# Reading a minibinder's interface with a RelE/StbE toxin

The surface covered by this binder was largely helical, with a hydrophobic patch bordered by polar and charged side chains. It belongs to a bacterial RelE/StbE family addiction module toxin. All structures and binding outcomes here were computed by a structure prediction model, and none was measured in an experiment.

Target sequence: MLIIESKRFTDELNSICDFIAKDSINRAIAFQQELKSKLDNIAFMPYLNRKSIKFNDENIRDFIFKGYVIPYLIDDDKIVILGIYKRNLWNK

Starting minibinder, 87 residues: MSEKEKKEKKEIKNAAGGLKWLLLRVVPEEKKKELDKRIKKVRSVEDLIEVINWAKDLGVLDPGKPEAQWPIKQIKWILKYVRKMLQ

Folding the sequences together gives this model.
């Protein structure tokens, strides 16, 4: 099953990685590597994660990773990664 | 040393650490001591590029090799990040 990363996901991930890199580029690369490994596992069992809280659609699931929400669409023979955002946007 | 020079030194060292971490994944064992020596001498973006070119000359950053594709992508990201921070 193919994994396709949307432009929105790529842009949001770049912003997160830039933030982590201010502390350590090593940690930013490690974050990306672990995320890539976890996303590859989604293709194996795409319905394992819970239904997206933003959508009433069985084919849109939320993957939770290190406090981030990663919505994705299951579409026949591919998975489209829709974005990555912090779960607690109102946490000040 | 000025505050600008302190920032540049920090960001170059940050990038050198990231580059070392990536290249340790692809260089052969007998080249790892040389990699460490080169990384320790990095003081500029030009020095980072020299380490990257050395790795290219070893044949370990060939885009035709599957194991090199992710490290190459990350090296490009490191250079883009560092150049942005040093503007």
């Amino acid at each position: 099953m193919l994994i396709i990363e949307s432009k929105r996901f790529t842009d949001e991930l770049n912003s997160i990685c830039d933030f982590i890199a201010k502390d350590s580029i090593n940690r930013a690369i490690a974050f990306q590597q672990e995320l890539k490994s976890k996303l590859d596992n989604i293709a194996f069992m795409p319905y394992l994660n819970r239904k997206s809280i933003k959508f009433n659609d069985e084919n849109i699931r939320d993957f939770i990773f290190k406090g981030y929400v990663i919505p994705y669409l299951i579409d026949d023979d591919k998975i489209v990664i829709l974005g990555i955002y912090k779960r607690n946007l109102w946490n000040k | 040393m000025s505050e600008k020079e302190k920032k540049e030194k920090k960001e170059i060292k940050n990038a050198a650490g990231g580059l070392k971490w990536l290249l340790l994944r692809v260089v052969p064992e007998e080249k790892k001591k040389e990699l460490d020596k080169r990384i320790k001498k990095v003081r500029s973006v030009e020095d980072l590029i020299e380490v990257i070119n050395w790795a290219k000359d070893l044949g370990v950053l060939d885009p035709g090799k599957p194991e090199a594709q992710w490290p190459i992508k990350q090296i490009k990201w490191i250079l883009k990040y560092v150049r942005k921070m040093l503007q």

The binder's helix 1 lay near target Ile25, Asn26 and Ile29, while its helix 4 reached from target Lys36 to Asp18. Each round mutated the running best, initially the starting design, and was compared with it.

## Around target Asn26 and Ile29

In round 1, Arg25→Asn/Trp70→Lys ranked worse than the start. Binder Trp70 had rested against target Ile29, Gln33 and Lys36, while Arg25 only grazed that glutamine. The variant could not be placed reliably. Trading a broad ring for a positive charge near a target lysine may have hurt, although neither mutation was tested alone.

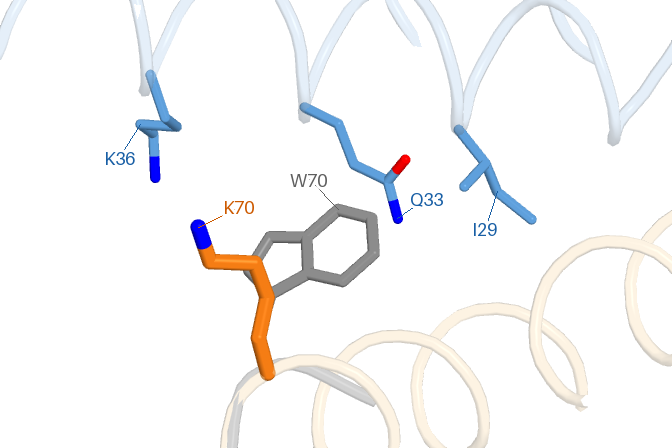
Trp70→Lys is shown with the old side chain gray, the new one orange, and target Ile29, Gln33 and Lys36 blue. Only one of the repeated predictions is pictured each time, with dashes for its possible hydrogen bonds; only those that persist from model to model count as bonds in the text.

Round 2, Gly17→Ser/Trp21→Met, far outperformed the start in silico. Gly17 had scarcely reached target Asn26, whereas serine hydrogen-bonded to it. Met21 kept the tryptophan's packing against target Asn26 and Ile29, and binder Arg25 gained a hydrogen bond to target Gln33. The added hydroxyl, the slimmer and more flexible methionine, or both may have improved the fit. Both mutations were carried forward.

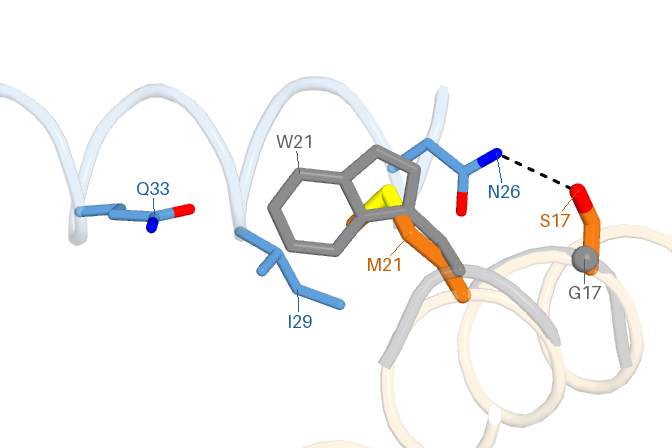
Gly17→Ser and Trp21→Met appear beside target Asn26, Ile29 and Gln33.

Met21→Ser/Trp77→Leu, in round 3, scored far below the new running best. Binder Trp77 had covered target Cys17, Ala21, Ile25 and Ala28 and hydrogen-bonded to target Asp18. Leucine is smaller and cannot make that bond, while serine offers little of methionine's nonpolar surface. No dependable binding mode emerged, perhaps because both helices lost packing.

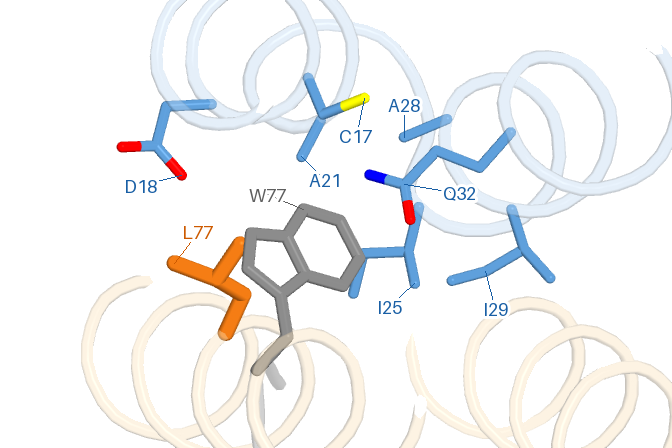
Trp77→Leu is drawn among target residues including Cys17, Asp18, Ala21 and Ala28.

Round 4 tried Ser17→Tyr/Leu22→Ile, and the predicted effect was negative. Tyr17 leaned on target Asn26 without serine's hydrogen bond, and Ile22 met target Ile29 as leucine had. The bond from binder Gly18's backbone to target Asn26 also disappeared, as did those from binder Asn14 to the target backbone. The bulky ring may have displaced helix 1.

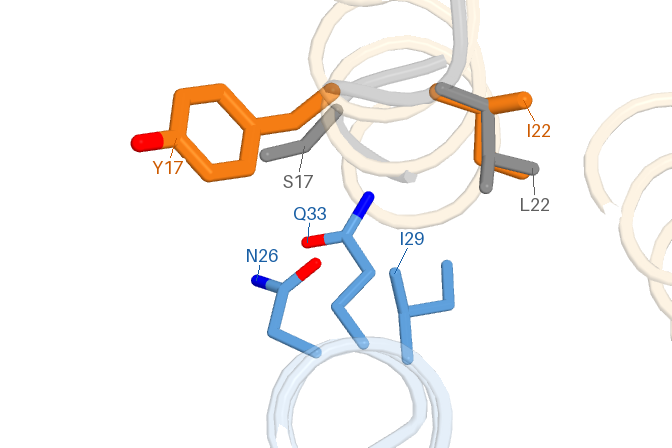
Ser17→Tyr and Leu22→Ile are shown near target Asn26, Ile29 and Gln33, with the old binder laid onto the new pose.

## The patch around target Ala21 and Ile25

In round 5, Ala15→Val/Tyr81→Phe ranked far worse. Val15 pressed against target Ile25, which alanine had only brushed. Phe81 retained packing with target Ala21 and Ile25 but lost tyrosine's contact with target Asp18 and its hydrogen bond to the backbone of target Lys22. Binder Asn14 lost its bonds too. Either crowding by the branched valine or the missing hydroxyl could have contributed.

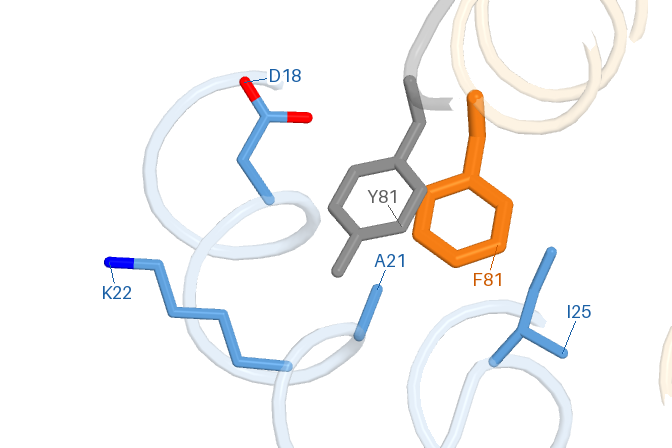
Tyr81→Phe is shown with target Asp18, Ala21, Lys22 and Ile25.

Gln74→Thr/Trp77→Tyr underperformed heavily in silico in round 6, leaving the binder's placement uncertain. Gln74 had hydrogen-bonded to target Gln32, a reach that threonine may be too short to match. Tyrosine kept position 77 aromatic, but its single ring covers less than tryptophan's fused pair.

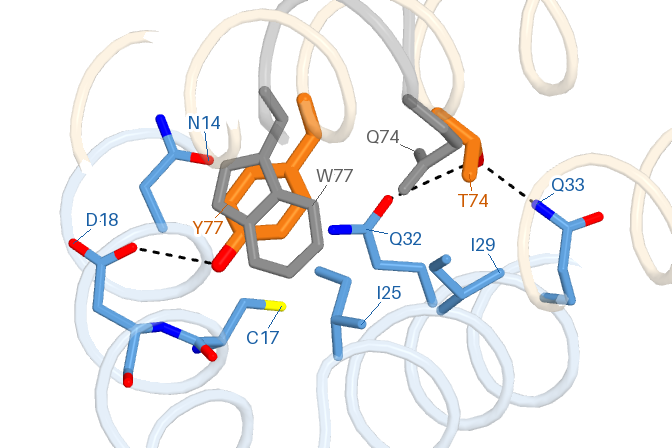
Gln74→Thr and Trp77→Tyr appear with target residues including Cys17, Asp18 and Gln32.

Round 7, Ala15→Leu/Trp77→Leu, scored far below the running best and gave no trustworthy complex. It added bulk where binder Ala15 had skimmed target Ile25 and removed the large ring from the hydrophobic patch. Leu77 had now fared poorly with different partners, which cast suspicion on it without isolating it.

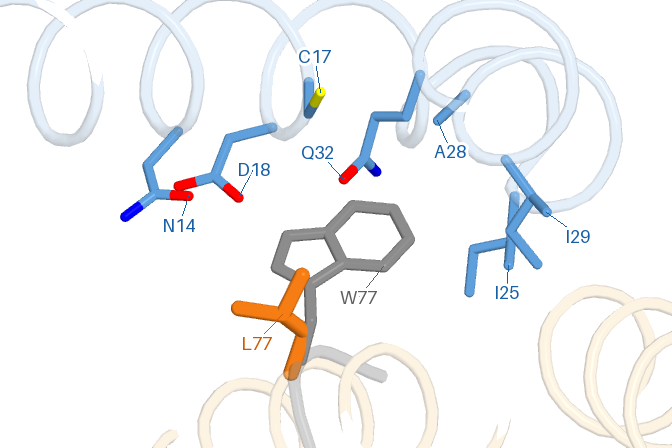
Trp77→Leu is shown near target Cys17, Asp18, Ile25 and Ala28, with the variant laid onto the earlier pose.

For Gly18→Ala/Trp77→Tyr, in round 8, the predicted effect was strongly negative. Binder Ala18 preserved the backbone bond to target Asn26. Tyr77 hydrogen-bonded to target Cys17 and Asp18 but no longer covered target Ala21 and Ala28. The binder shifted, and its Asn14 lost its hold on the target backbone. New polar contacts apparently could not offset the altered fit.

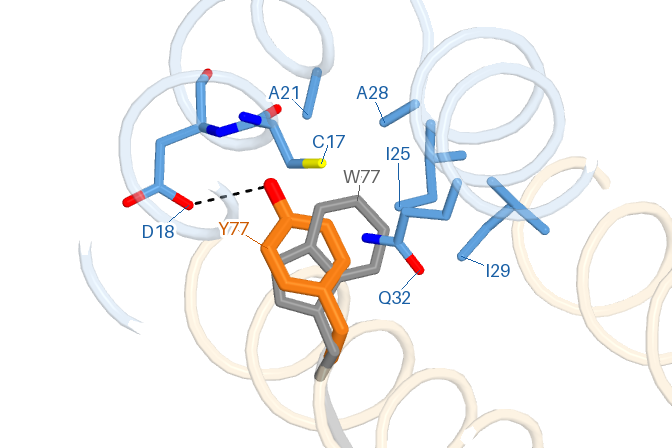
Trp77→Tyr is drawn with target residues including Cys17, Asp18, Ala21 and Ala28.

Round 9 introduced Trp70→Thr/Trp77→Met, which ranked far worse. Binder Trp70 had been lying against target Gln32, Gln33 and Lys36, and binder Trp77 against the hydrophobic patch. With both rings gone, the model found no convincing arrangement, plausibly because the smaller replacements buried too little surface.

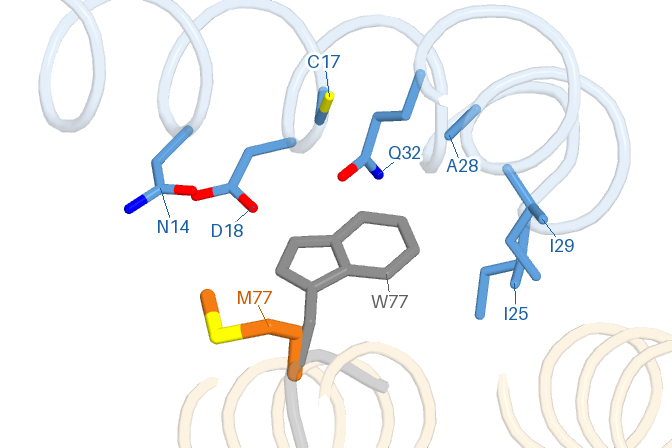
Trp77→Met is shown near target Cys17, Asp18 and Ile25, with the variant superimposed on the earlier pose.

In round 10, Gln74→His/Ile78→Glu underperformed by a wide margin in silico. The mutations replaced the hydrogen-bond partner of target Gln32 and a nonpolar neighbour of target Ile25. Burying glutamate's charge against isoleucine would probably be costly, but the pose was too uncertain to support a specific explanation.

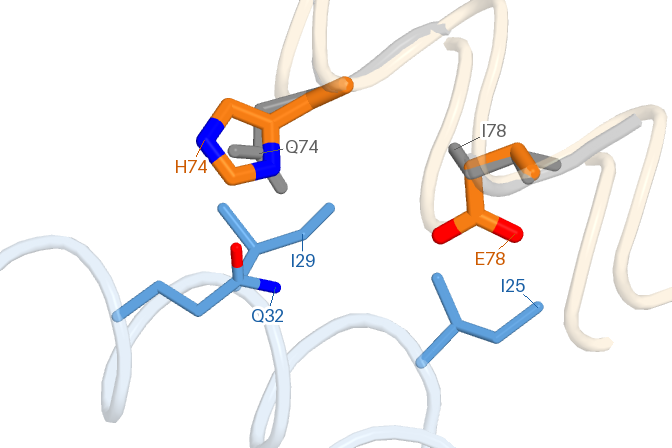
Gln74→His and Ile78→Glu appear by target Ile25, Ile29 and Gln32, with the variant laid onto the earlier pose.

## The rim and helix 1

Ser17→His/Lys84→His scored far below the running best in round 11. His17 only grazed target Asn26, where serine had made a hydrogen bond. His84, shorter than lysine and mostly uncharged, lost the salt bridge to target Asp18. Binder Trp70 picked up target Glu5 and Leu13, evidently without compensating.

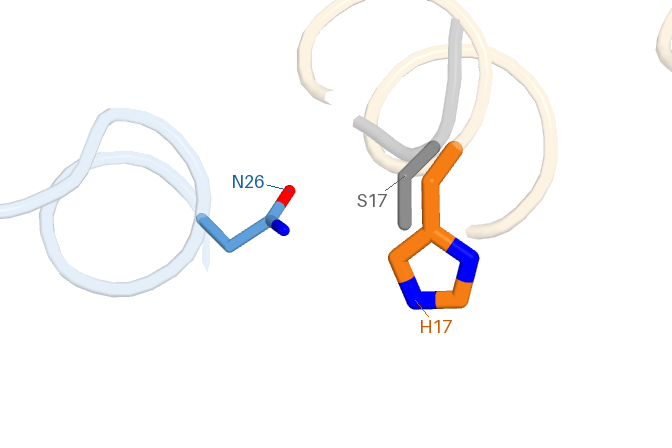
Ser17→His is shown beside target Asn26, with the old binder laid onto the new pose.

Round 12, Asn14→Gln/Trp70→Glu, had a large negative predicted effect. Binder Asn14 had hydrogen-bonded to the backbone of target Ala21 and Ile25, whereas the longer glutamine merely packed against that isoleucine. Glu70 kept contact with target Lys36 but gave up target Gln32 and Gln33. Either loss could have mattered.

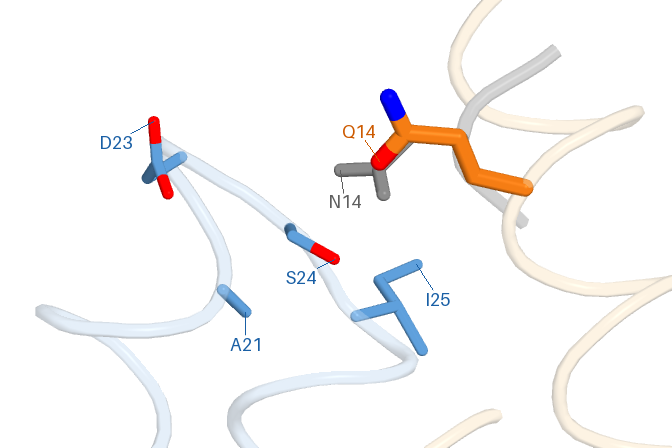
Binder Asn14→Gln is drawn with target Ala21, Asp23, Ser24 and Ile25.

In round 13, Glu11→Leu/Leu22→Ile ranked better than the running best from round 2 and replaced it. Glu11 had made no lasting contact, Leu11 just brushed target Ile25, and position 22 stayed against target Ile29. These local contacts explained little. Elsewhere, binder Met21 gained packing with target Ala30 and a backbone hydrogen bond to target Gln33, against which binder Arg25 now packed. Helix 1 may have settled differently. Binder Asn14 lost its bonds to the target backbone here too, so that loss alone need not lower a design's rank.

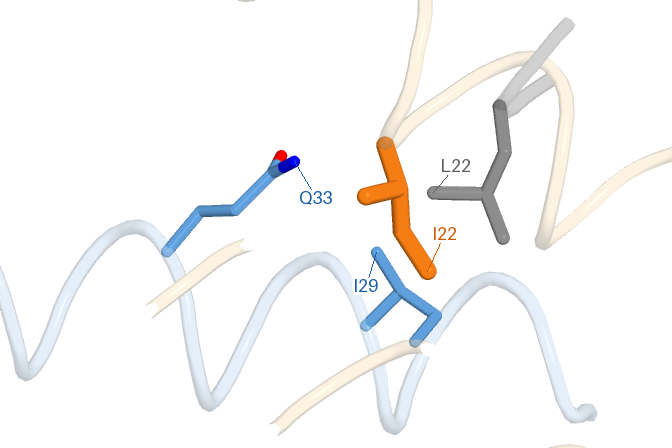
Leu22→Ile appears next to target Ile29 and Gln33.

## Along the face of helix 4

Round 14, Ile78→Leu/Tyr81→Phe, scored above the running best, and both mutations were kept. In the preceding design Ile78 had touched target Ile29, while the differently branched Leu78 met target Ile25. Phe81 retained tyrosine's packing with target Asp18, Ala21 and Ile25 and added target Lys22. Tyr81 had already lost its hydrogen bond, so its hydroxyl may have been dispensable. The contrast with round 5 could reflect either this changed background or the different partner mutation.

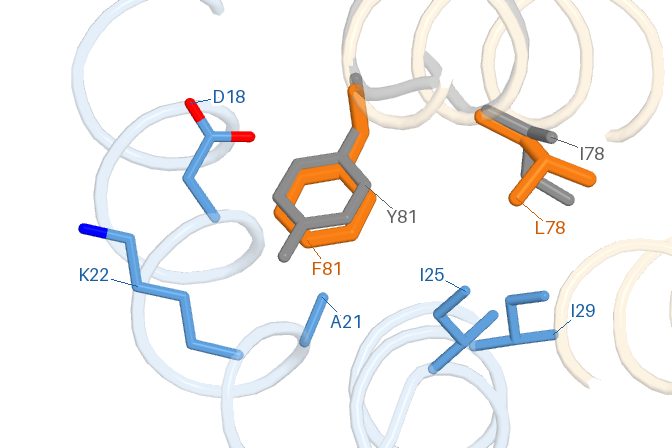
Ile78→Leu and Tyr81→Phe are shown with target Asp18, Ala21, Lys22, Ile25 and Ile29.

Leu78→Phe/Phe81→Ser, in round 15, ranked far worse than that design. Both original side chains had lain against target Ile25, and the variant had no reliable placement. A ring at position 78 may have been too bulky, while serine at 81 could hardly replace a broad nonpolar face.

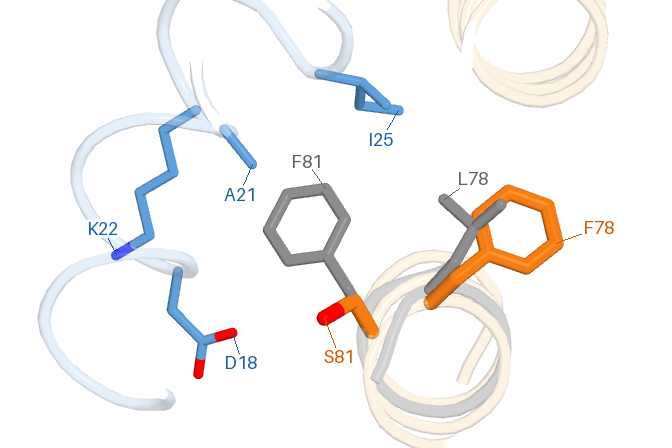
Leu78→Phe and Phe81→Ser appear near target Asp18, Ala21, Lys22 and Ile25, with the variant laid onto the earlier pose.

In round 16, the predicted effect of Ser17→Ala/Leu78→Asp was strongly negative. Alanine removed the hydroxyl that had bonded to target Asn26, and aspartate put a charge where leucine had met target Ile25. As in round 10, an acid at position 78 came with an uncertain pose, suggesting that this site favors nonpolar residues.

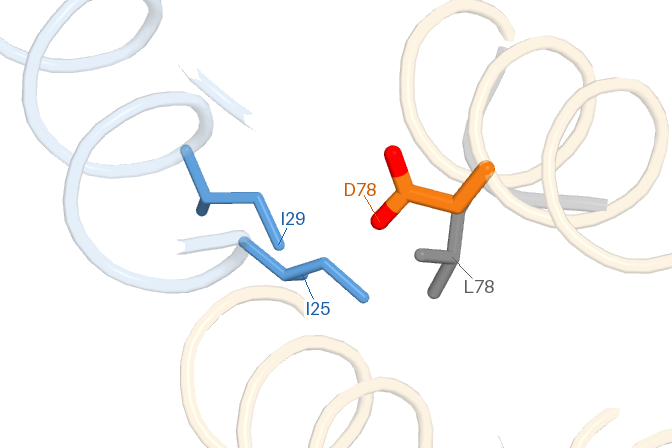
Leu78→Asp is shown by target Ile25 and Ile29, with the variant superimposed on the earlier pose.

Round 17, Ile22→Thr/Trp70→Tyr, greatly underperformed the running best in silico. Binder Trp70 had by then been hydrogen-bonding to target Glu5 and packing against target Glu5, Leu13, Gln32, Leu35 and Lys36. Tyrosine may not have spanned that site, and threonine offered target Ile29 a smaller, more polar partner. The model could not dock the variant with confidence.

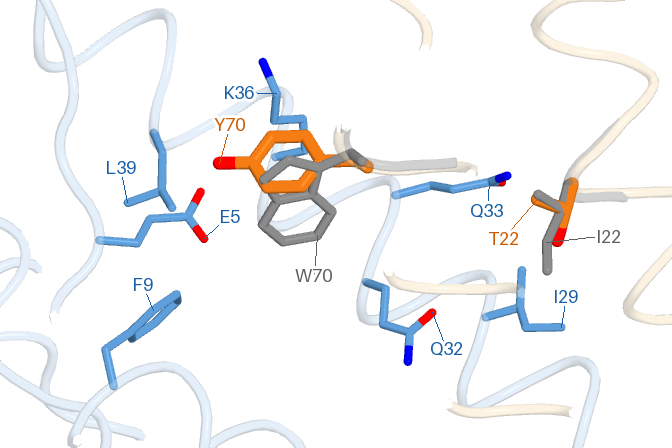
Ile22→Thr and Trp70→Tyr are drawn near target Glu5, Ile29, Gln32 and Lys36, with the variant laid onto the earlier pose.

## The interface as a whole

The overall best design came from round 14 and carried Glu11→Leu/Gly17→Ser/Trp21→Met/Leu22→Ile/Ile78→Leu/Tyr81→Phe. It ranked far better than the start, and its interface was predicted with confidence.

Final sequence: MSEKEKKEKKLIKNAASGLKMILLRVVPEEKKKELDKRIKKVRSVEDLIEVINWAKDLGVLDPGKPEAQWPIKQIKWLLKFVRKMLQ

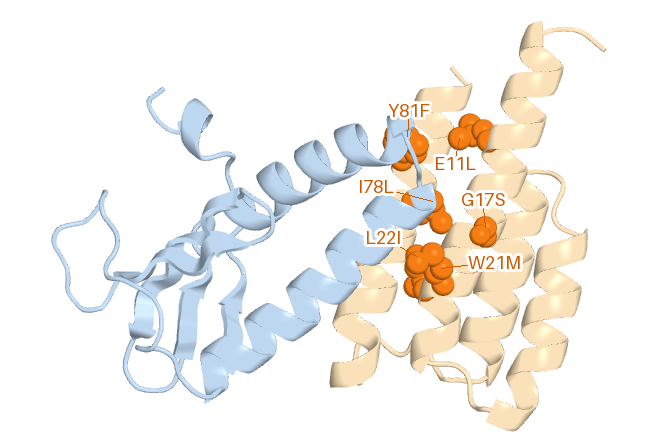
The final complex is shown with the target pale blue, the binder pale orange, and side chains that differ from the start as orange spheres.

Because mutations came in pairs, preferences at single positions remain inferences. On helix 4, the predictions favored tryptophan at 77, covering target Cys17, Ala21 and Ala28 while bonding to target Asp18, and another at 70, by target Glu5, Leu13 and Leu35. Around target Ile25 they favored an aliphatic residue at 78 and an aromatic one at 81. Polar pairings completed this face, with binder Gln74 bonding to target Gln32, and binder Lys73 and Lys84 forming salt bridges with target Glu5 and Asp18, respectively.

On helix 1, the predictions favored a small hydrogen-bonding serine at 17 and glycine at 18 opposite target Asn26, nonpolar Met21 and Ile22 against target Ile29, and Arg25 reaching target Gln33. They weighed against variants that replaced either helix 4 tryptophan, enlarged position 15, or put a ring at 17, an acid at 78 or a small polar residue at 21, 22 or 81.